User: The target is a STAS domain-containing protein from Ignatzschineria: MEKRIAEVVEEASIYQLKGCFDKFTIPEKWKQLKGQWESNPPSVIDLSGVEECDSALIALLVEAKRLSPNLAIDSIPENLVQLLELYQVKDLFS

The starting design is an 85-residue minibinder: SNLELEFGTNEDFIKEAIKQLKEVGISDEEIEEYKKKGVIDVEAESPWEGALYFVFNIGDVVPEKKRDPIAKIGIQLLKIAFENQ

Folding the sequences together gives this model.
Amino acid sequence: MEKRIAEVVEEASIYQLKGCFDKFTIPEKWKQLKGQWESNPPSVIDLSGVEECDSALIALLVEAKRLSPNLAIDSIPENLVQLLELYQVKDLFS
Amino acid sequence: SNLELEFGTNEDFIKEAIKQLKEVGISDEEIEEYKKKGVIDVEAESPWEGALYFVFNIGDVVPEKKRDPIAKIGIQLLKIAFENQ
Repeated sequence: MEKRIAEVVEEASIYQLKGCFDKFTIPEKWKQLKGQWESNPPSVIDLSGVEECDSALIALLVEAKRLSPNLAIDSIPENLVQLLELYQVKDLFS
Repeated sequence: SNLELEFGTNEDFIKEAIKQLKEVGISDEEIEEYKKKGVIDVEAESPWEGALYFVFNIGDVVPEKKRDPIAKIGIQLLKIAFENQ
């Protein structure tokens, strides 16, 4: 199995997601992010560095929005926009 | 709709998730496997965690052909939990 890489760079309350954020990487990364987001809720999540993603990233972003109702999400990848439309949840992020 | 969806507990989420899984043809035996493999997390501390783990864990447990309809169930239930807070 090829190992996928997910990296999160946090500066203040801006979280830059880089690499692959899918069902294979997010469960482990979430163990770290949960504590960080509880003490420092995200004000911005920057997705410009995301190379691959699936519905697990949608769930992660919904949790971020729950913790930070004024959350801004920058640079949503086109394939994620299509998933948001397919699953009829795009309105959560408008 | 006949759904009165107020997810106060993870148990409420699980009950609705199982109902919807059965509606798309998932058997009781498969549901027990989902509990054993962590897709259905009976020990989650909230309906939001339960819904998150449901979506997070489908990939390793659910065969590819069933994955999209089950992921849609998880995302829809997570949306409901979000809207009810």

Where do they meet?

Reply: Binder helices 3 and 4 lie across a mostly helical site. Its nonpolar center includes target Ile26, Trp30, Ile58, Ala59, Val62 and Tyr87, bordered by charged Lys23, Lys34, Glu63, Arg66 and Asp91. All structures and outcomes here are computed predictions, plausible but untested by experiment.

User: What happens with Y53L, G59S and Q85W?

Reply: This variant is predicted to be damaging. Binder Leu53, Ser59 and Trp85 settle against target Trp30, Lys23 and Arg66, respectively, which their predecessors only graze. However, binder Glu49 loses its salt bridge to target Lys34, and binder Lys79 its hydrogen bond to the target Gln88 backbone. Those losses may outweigh the new packing. The starting design remains the parent, the best design so far.

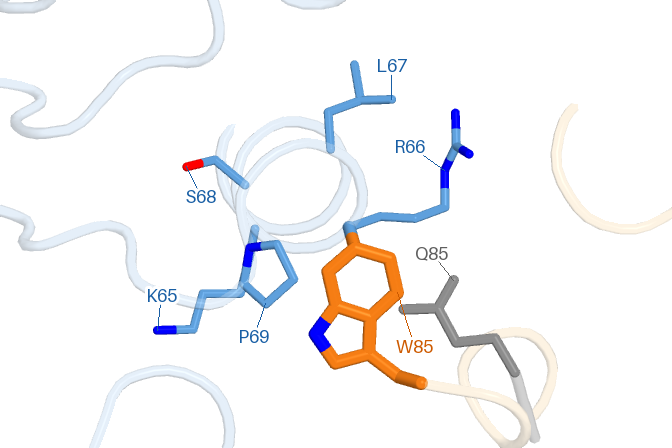
Q85W near target Lys65 and Arg66, with the old side chain gray, the new one orange and target residues blue. In every panel, a dashed line is a polar contact in that particular model; the description keeps to bonds found in a majority of the models.

User: What about W48F and L52R?

Reply: The pair is predicted to be strongly advantageous and becomes the parent. In helix 3, binder Trp48 rests on target Arg66, whereas the smaller Phe48 also reaches Val62 and Glu63. Binder Arg52 gives up leucine's contact with target Ala59 but forms a salt bridge with Glu63. Better ring fit and charge pairing could both contribute, despite loss of the binder's Glu49 salt bridge.

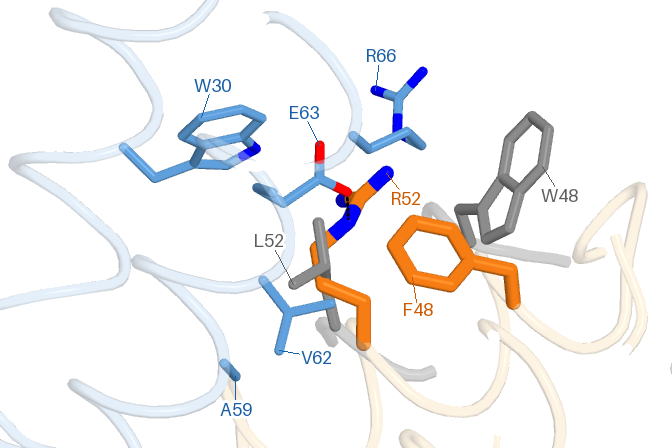
W48F and L52R beside target Val62, Glu63 and Arg66.

User: How do E6K, I75L and F82Y fare?

Reply: Together they are predicted to be severely damaging. The binder shifts, losing the Arg52 salt bridge and Phe56's contact with target Trp30. Binder Leu75 keeps target Tyr87 and Val89 but lets go of Ser55 and Ile58. Binder Tyr82 retains phenylalanine's partners, and position 6 has no lasting contact either way. Which mutation causes the shift is unclear.

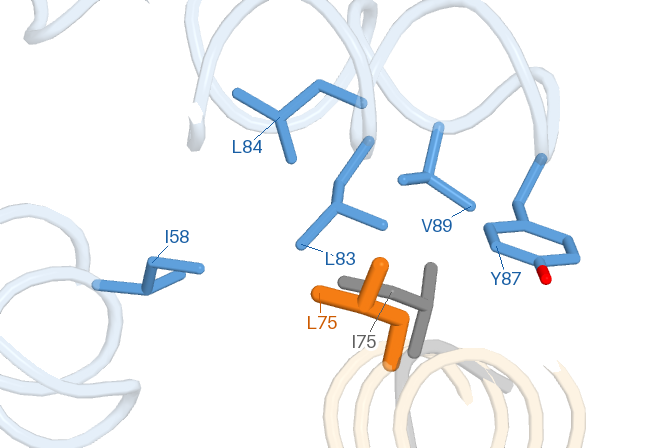
I75L near target Ile58, Tyr87 and Val89, with the old binder overlaid on the new pose.

User: And F48E, V55A and E83Q?

Reply: That combination is predicted to be damaging. Binder Glu48 abandons the ring's packing on target Val62, Glu63 and Arg66, while Ala55 hardly reaches target Ala59, which valine covers. Binder Gln83 removes a like-charge pairing with target Asp91, but the lost nonpolar contact probably matters more.

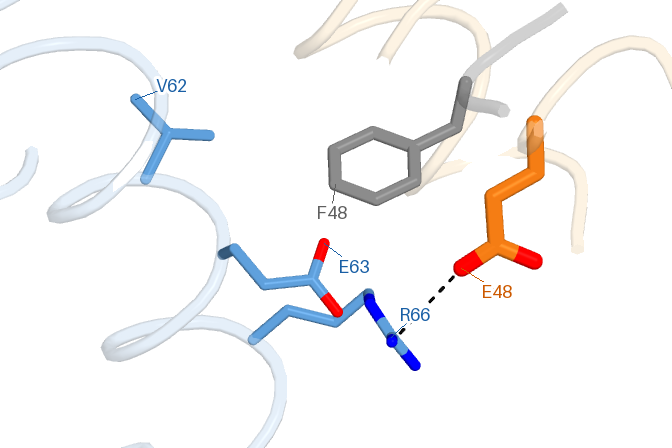
F48E beside target Val62, Glu63 and Arg66.

User: What do F56L and Q76I do?

Reply: They are predicted to be highly damaging, leaving no reliable binding arrangement. In the parent, binder Phe56 sits among target Ile26, Trp30, Ala59 and Leu60, a pocket leucine may fill poorly. Binder Gln76 only brushes target Tyr87, though its replacement could also contribute.

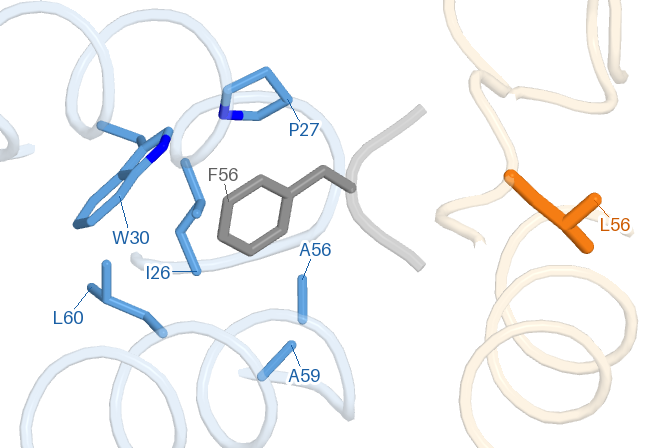
F56L near target Ile26, Trp30 and Leu60, with the variant overlaid on the parent's pose.

User: Suppose it is F56Y with D68G?

Reply: This is predicted to be very damaging. Binder Tyr56 keeps target Ile26 and Ala59 and adds Pro27, but loses Trp30 and Leu60. Its hydroxyl may suit the nonpolar pocket poorly. Binder position 68 grazes target Tyr87 before and after, although glycine could loosen helix 4.

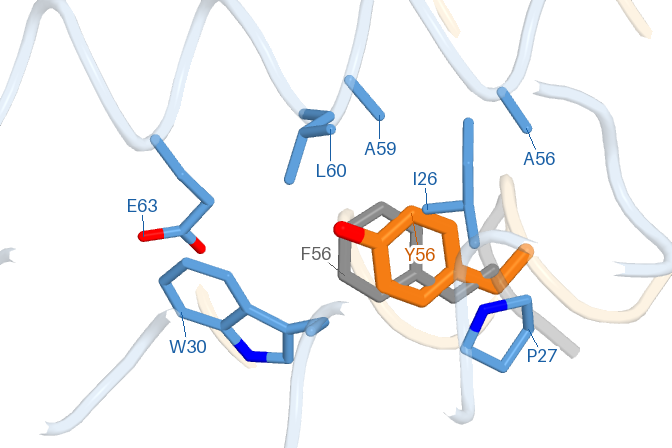
F56Y among target Ile26, Pro27, Trp30 and Leu60.

User: How about I75S and Q76I?

Reply: The variant is predicted to be severely damaging, and the model cannot place it with confidence. Binder Ile75 covers target Ser55, Ile58, Tyr87 and Val89, and a small polar serine would probably leave that patch exposed. Q76I is again present, so its share is unresolved.

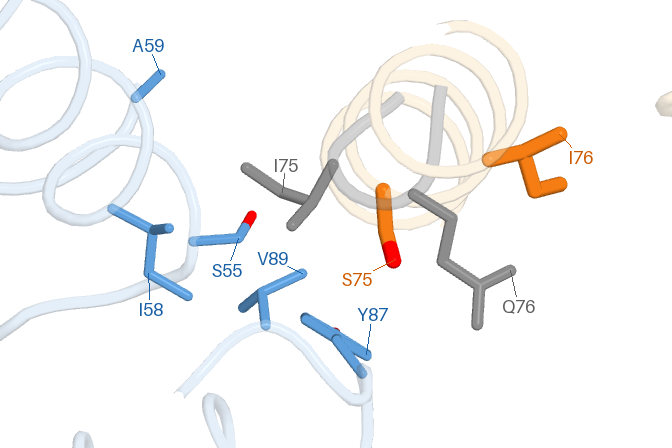
I75S and Q76I near target Ile58, Tyr87 and Val89, with the variant overlaid on the parent's pose.

User: What comes of R67K and A71I?

Reply: These are predicted to be heavily damaging, with no dependable pose. The parent's Arg67 lies against target Lys23 and Phe24, and its Ala71 just reaches target Ser55. Isoleucine might crowd that spot, but the contacts do not establish a cause.

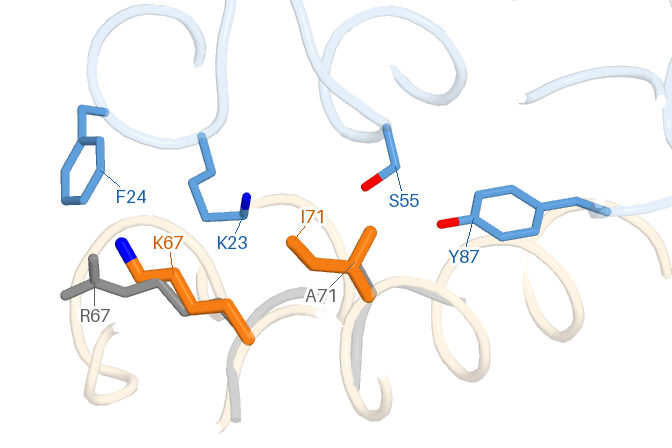
R67K and A71I near target Lys23, Phe24 and Ser55, with the variant overlaid on the parent's pose.

User: And Y53E with I75L?

Reply: This pair is predicted to be advantageous and is carried forward. Binder Glu53 skims target Trp30, where tyrosine has no steady contact. Binder Leu75 holds target Ile58 and Tyr87 but drops Ser55 and Val89. Elsewhere, binder Phe56 gains target Ala56, and binder Asp68 gains target Tyr87, so the benefit may be indirect. I75L also appears in an earlier damaging variant, showing that its companions matter.

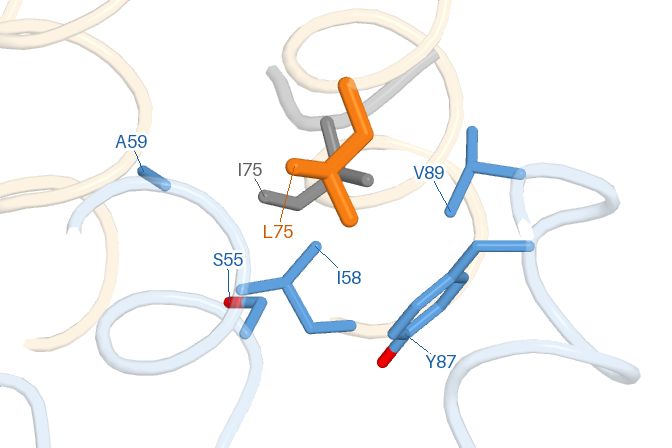
I75L beside target Ser55, Ile58, Tyr87 and Val89.

User: What is the effect of V55L and F82L?

Reply: They are predicted to be damaging. Binder Phe82 spans target Val62, Lys65, Arg66 and Leu92, while leucine keeps only Arg66. Binder Leu55 retains target Ala59 but loses Ser55. A flat ring probably covers the long lysine and arginine side chains better, though either mutation could be costly.

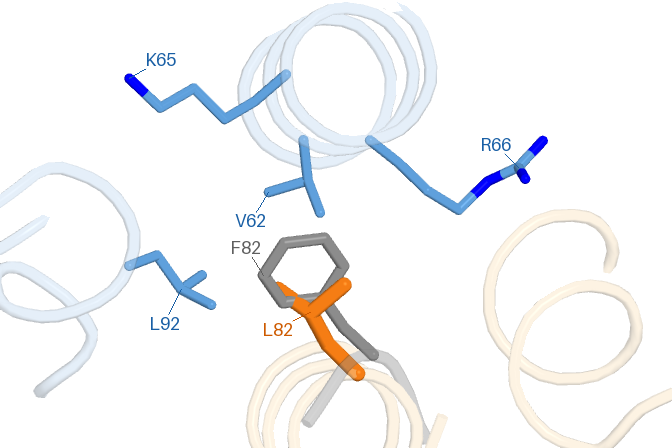
F82L beside target Val62, Lys65, Arg66 and Leu92.

User: What about F56H and L78I?

Reply: The combination is predicted to be severely damaging and yields no trustworthy pose. Histidine is smaller and more polar than binder Phe56, which fills the pocket by target Trp30. Binder Leu78 lies on target Ala59 and Val62, where isoleucine's branching near the backbone may fit less well.

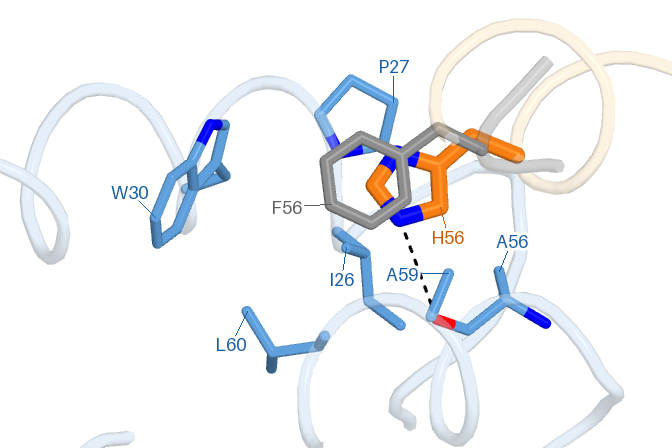
F56H among target Ile26, Trp30, Ala59 and Leu60.

User: How do D12E, R67F and F82Y turn out?

Reply: This variant is predicted to be advantageous, making it the new parent. Binder Arg67 puts a positive charge near target Lys23, whereas Phe67 packs against that lysine, plausibly replacing repulsion with nonpolar contact. Binder Tyr82 keeps phenylalanine's partners, and position 12 in helix 1 stays off the interface. Binder Leu75 also picks up target Ser55. No single mutation can be credited.

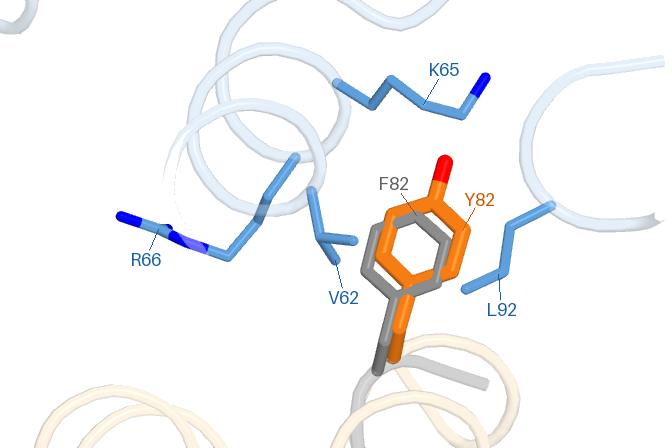
F82Y beside target Val62, Lys65, Arg66 and Leu92.

User: What follows from K72A, Q76N and L78K?

Reply: They are predicted to be highly damaging, with no convincing placement on the target. In the parent, binder Lys72 hydrogen-bonds to target Gln88, and binder Gln76 to the backbone of target Tyr87 and Gln88. Alanine cannot make that bond, and asparagine may fall short. Binder Lys78 would also bring charge onto nonpolar target Ala59 and Val62.

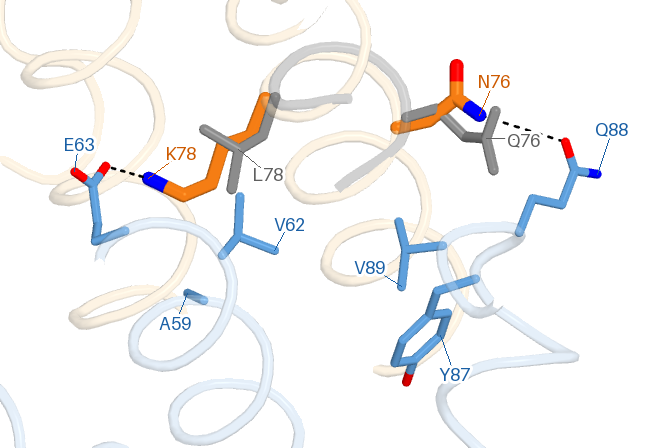
L78K and Q76N near target Ala59, Val62, Tyr87 and Gln88.

User: And R52K, F56R and F67Y?

Reply: This set is predicted to be very damaging. Binder Lys52 preserves the salt bridge to target Glu63 but loses Trp30. Binder Arg56 touches only target Trp30, vacating the rest of the pocket, which seems the likeliest cost. Binder Tyr67 keeps target Lys23 and adds a hydrogen bond to Ser55, without rescuing the variant.

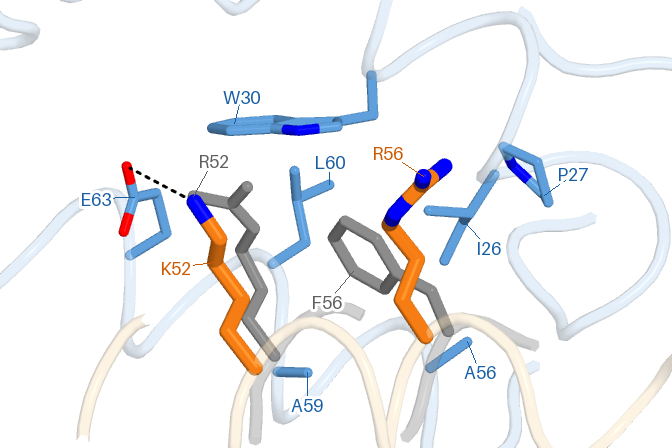
F56R and R52K near target Ile26, Trp30, Leu60 and Glu63.

User: What happens with E53R and F56Y?

Reply: Together they are predicted to be severely damaging. Binder Arg53 loses glutamate's light touch on target Trp30, and binder Tyr56 again misses target Leu60 while keeping the other pocket contacts. These small changes do not fully explain so large an effect.

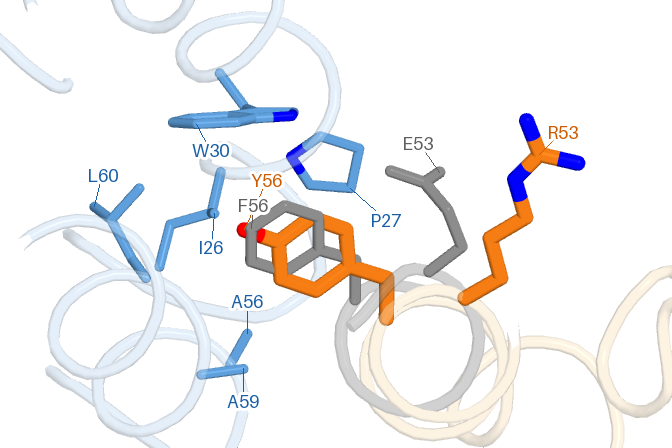
F56Y and E53R near target Ile26, Trp30 and Leu60.

User: And E53R with L75M?

Reply: That pair is predicted to be strongly damaging. Binder Arg53 makes no lasting contact. Binder Met75 keeps target Ser55, Ile58 and Tyr87 but loses Ala59, and binder Asp68 loses its hydrogen bond and packing with target Tyr87. Flexible methionine may brace this region less well, though the shared E53R is also suspect.

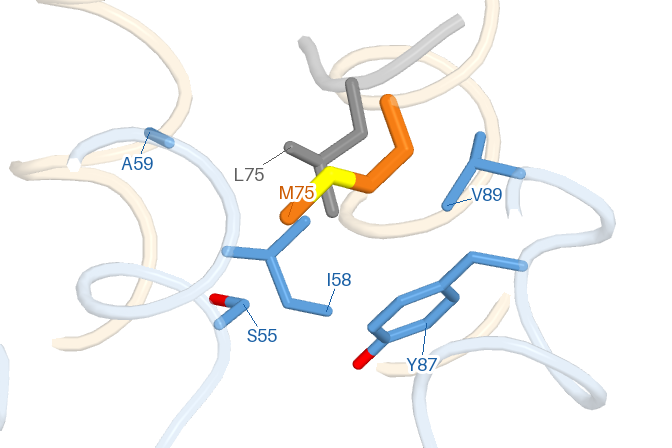
L75M beside target Ser55, Ile58, Ala59 and Tyr87.

User: What about F67V and L75Y?

Reply: The variant is predicted to be highly damaging. Binder Val67 no longer packs on target Lys23. Binder Tyr75 keeps leucine's partners and adds a hydrogen bond to the target Ser55 backbone, while binder Gly59 gains one to target Lys23. Yet binder Arg52 and Val55 lose target Trp30 and Ser55, respectively, suggesting that the bulkier ring may disturb how helix 3 sits.

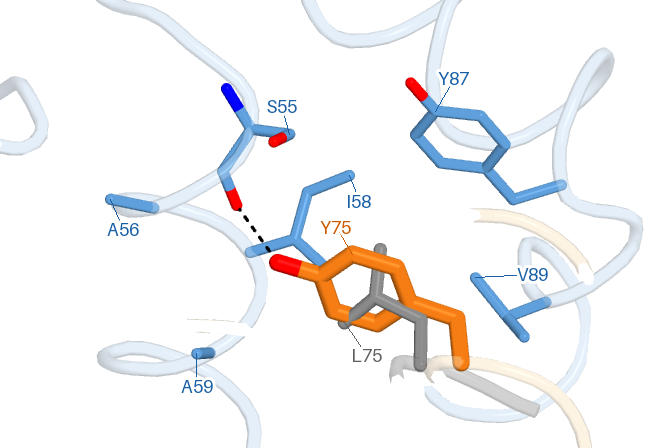
L75Y beside target Ser55, Ile58, Ala59 and Tyr87.

User: Which design is best overall?

Reply: The one carrying D12E, W48F, L52R, Y53E, R67F, I75L and F82Y is predicted to be far better than the start, with a confidently modelled interface. Its sequence is: SNLELEFGTNEEFIKEAIKQLKEVGISDEEIEEYKKKGVIDVEAESPFEGAREFVFNIGDVVPEKKFDPIAKIGLQLLKIAYENQ

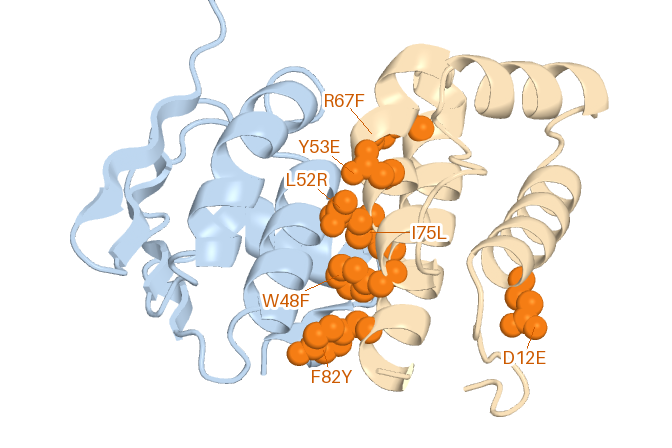
The final complex, with the target pale blue, the binder pale orange and side chains that differ from the start as orange spheres.

User: What does this target want from a binder?

Reply: The predictions favor a nonpolar core across helices 3 and 4. Binder Phe56 fills the pocket at target Ile26, Trp30 and Leu60, and every variant replacing it fares much worse. Binder Val55, Leu75 and Leu78 supply medium-sized aliphatic side chains around target Ala59.

At the rim, they favor aromatic rings against long charged side chains: binder Phe48 and Tyr82 on target Arg66, and binder Phe67 on target Lys23. Polar anchors complete the site, with binder Arg52 pairing with target Glu63, binder Lys79 with target Asp91, and binder Asp68, Lys72 and Gln76 hydrogen-bonding around target Tyr87 and Gln88.

They disfavor polar or charged residues in the core, losing the rings at binder positions 48, 67 and 82, arginine at 53, and new contacts gained at the expense of existing ones. Because every variant combines mutations, each single-position preference remains an inference.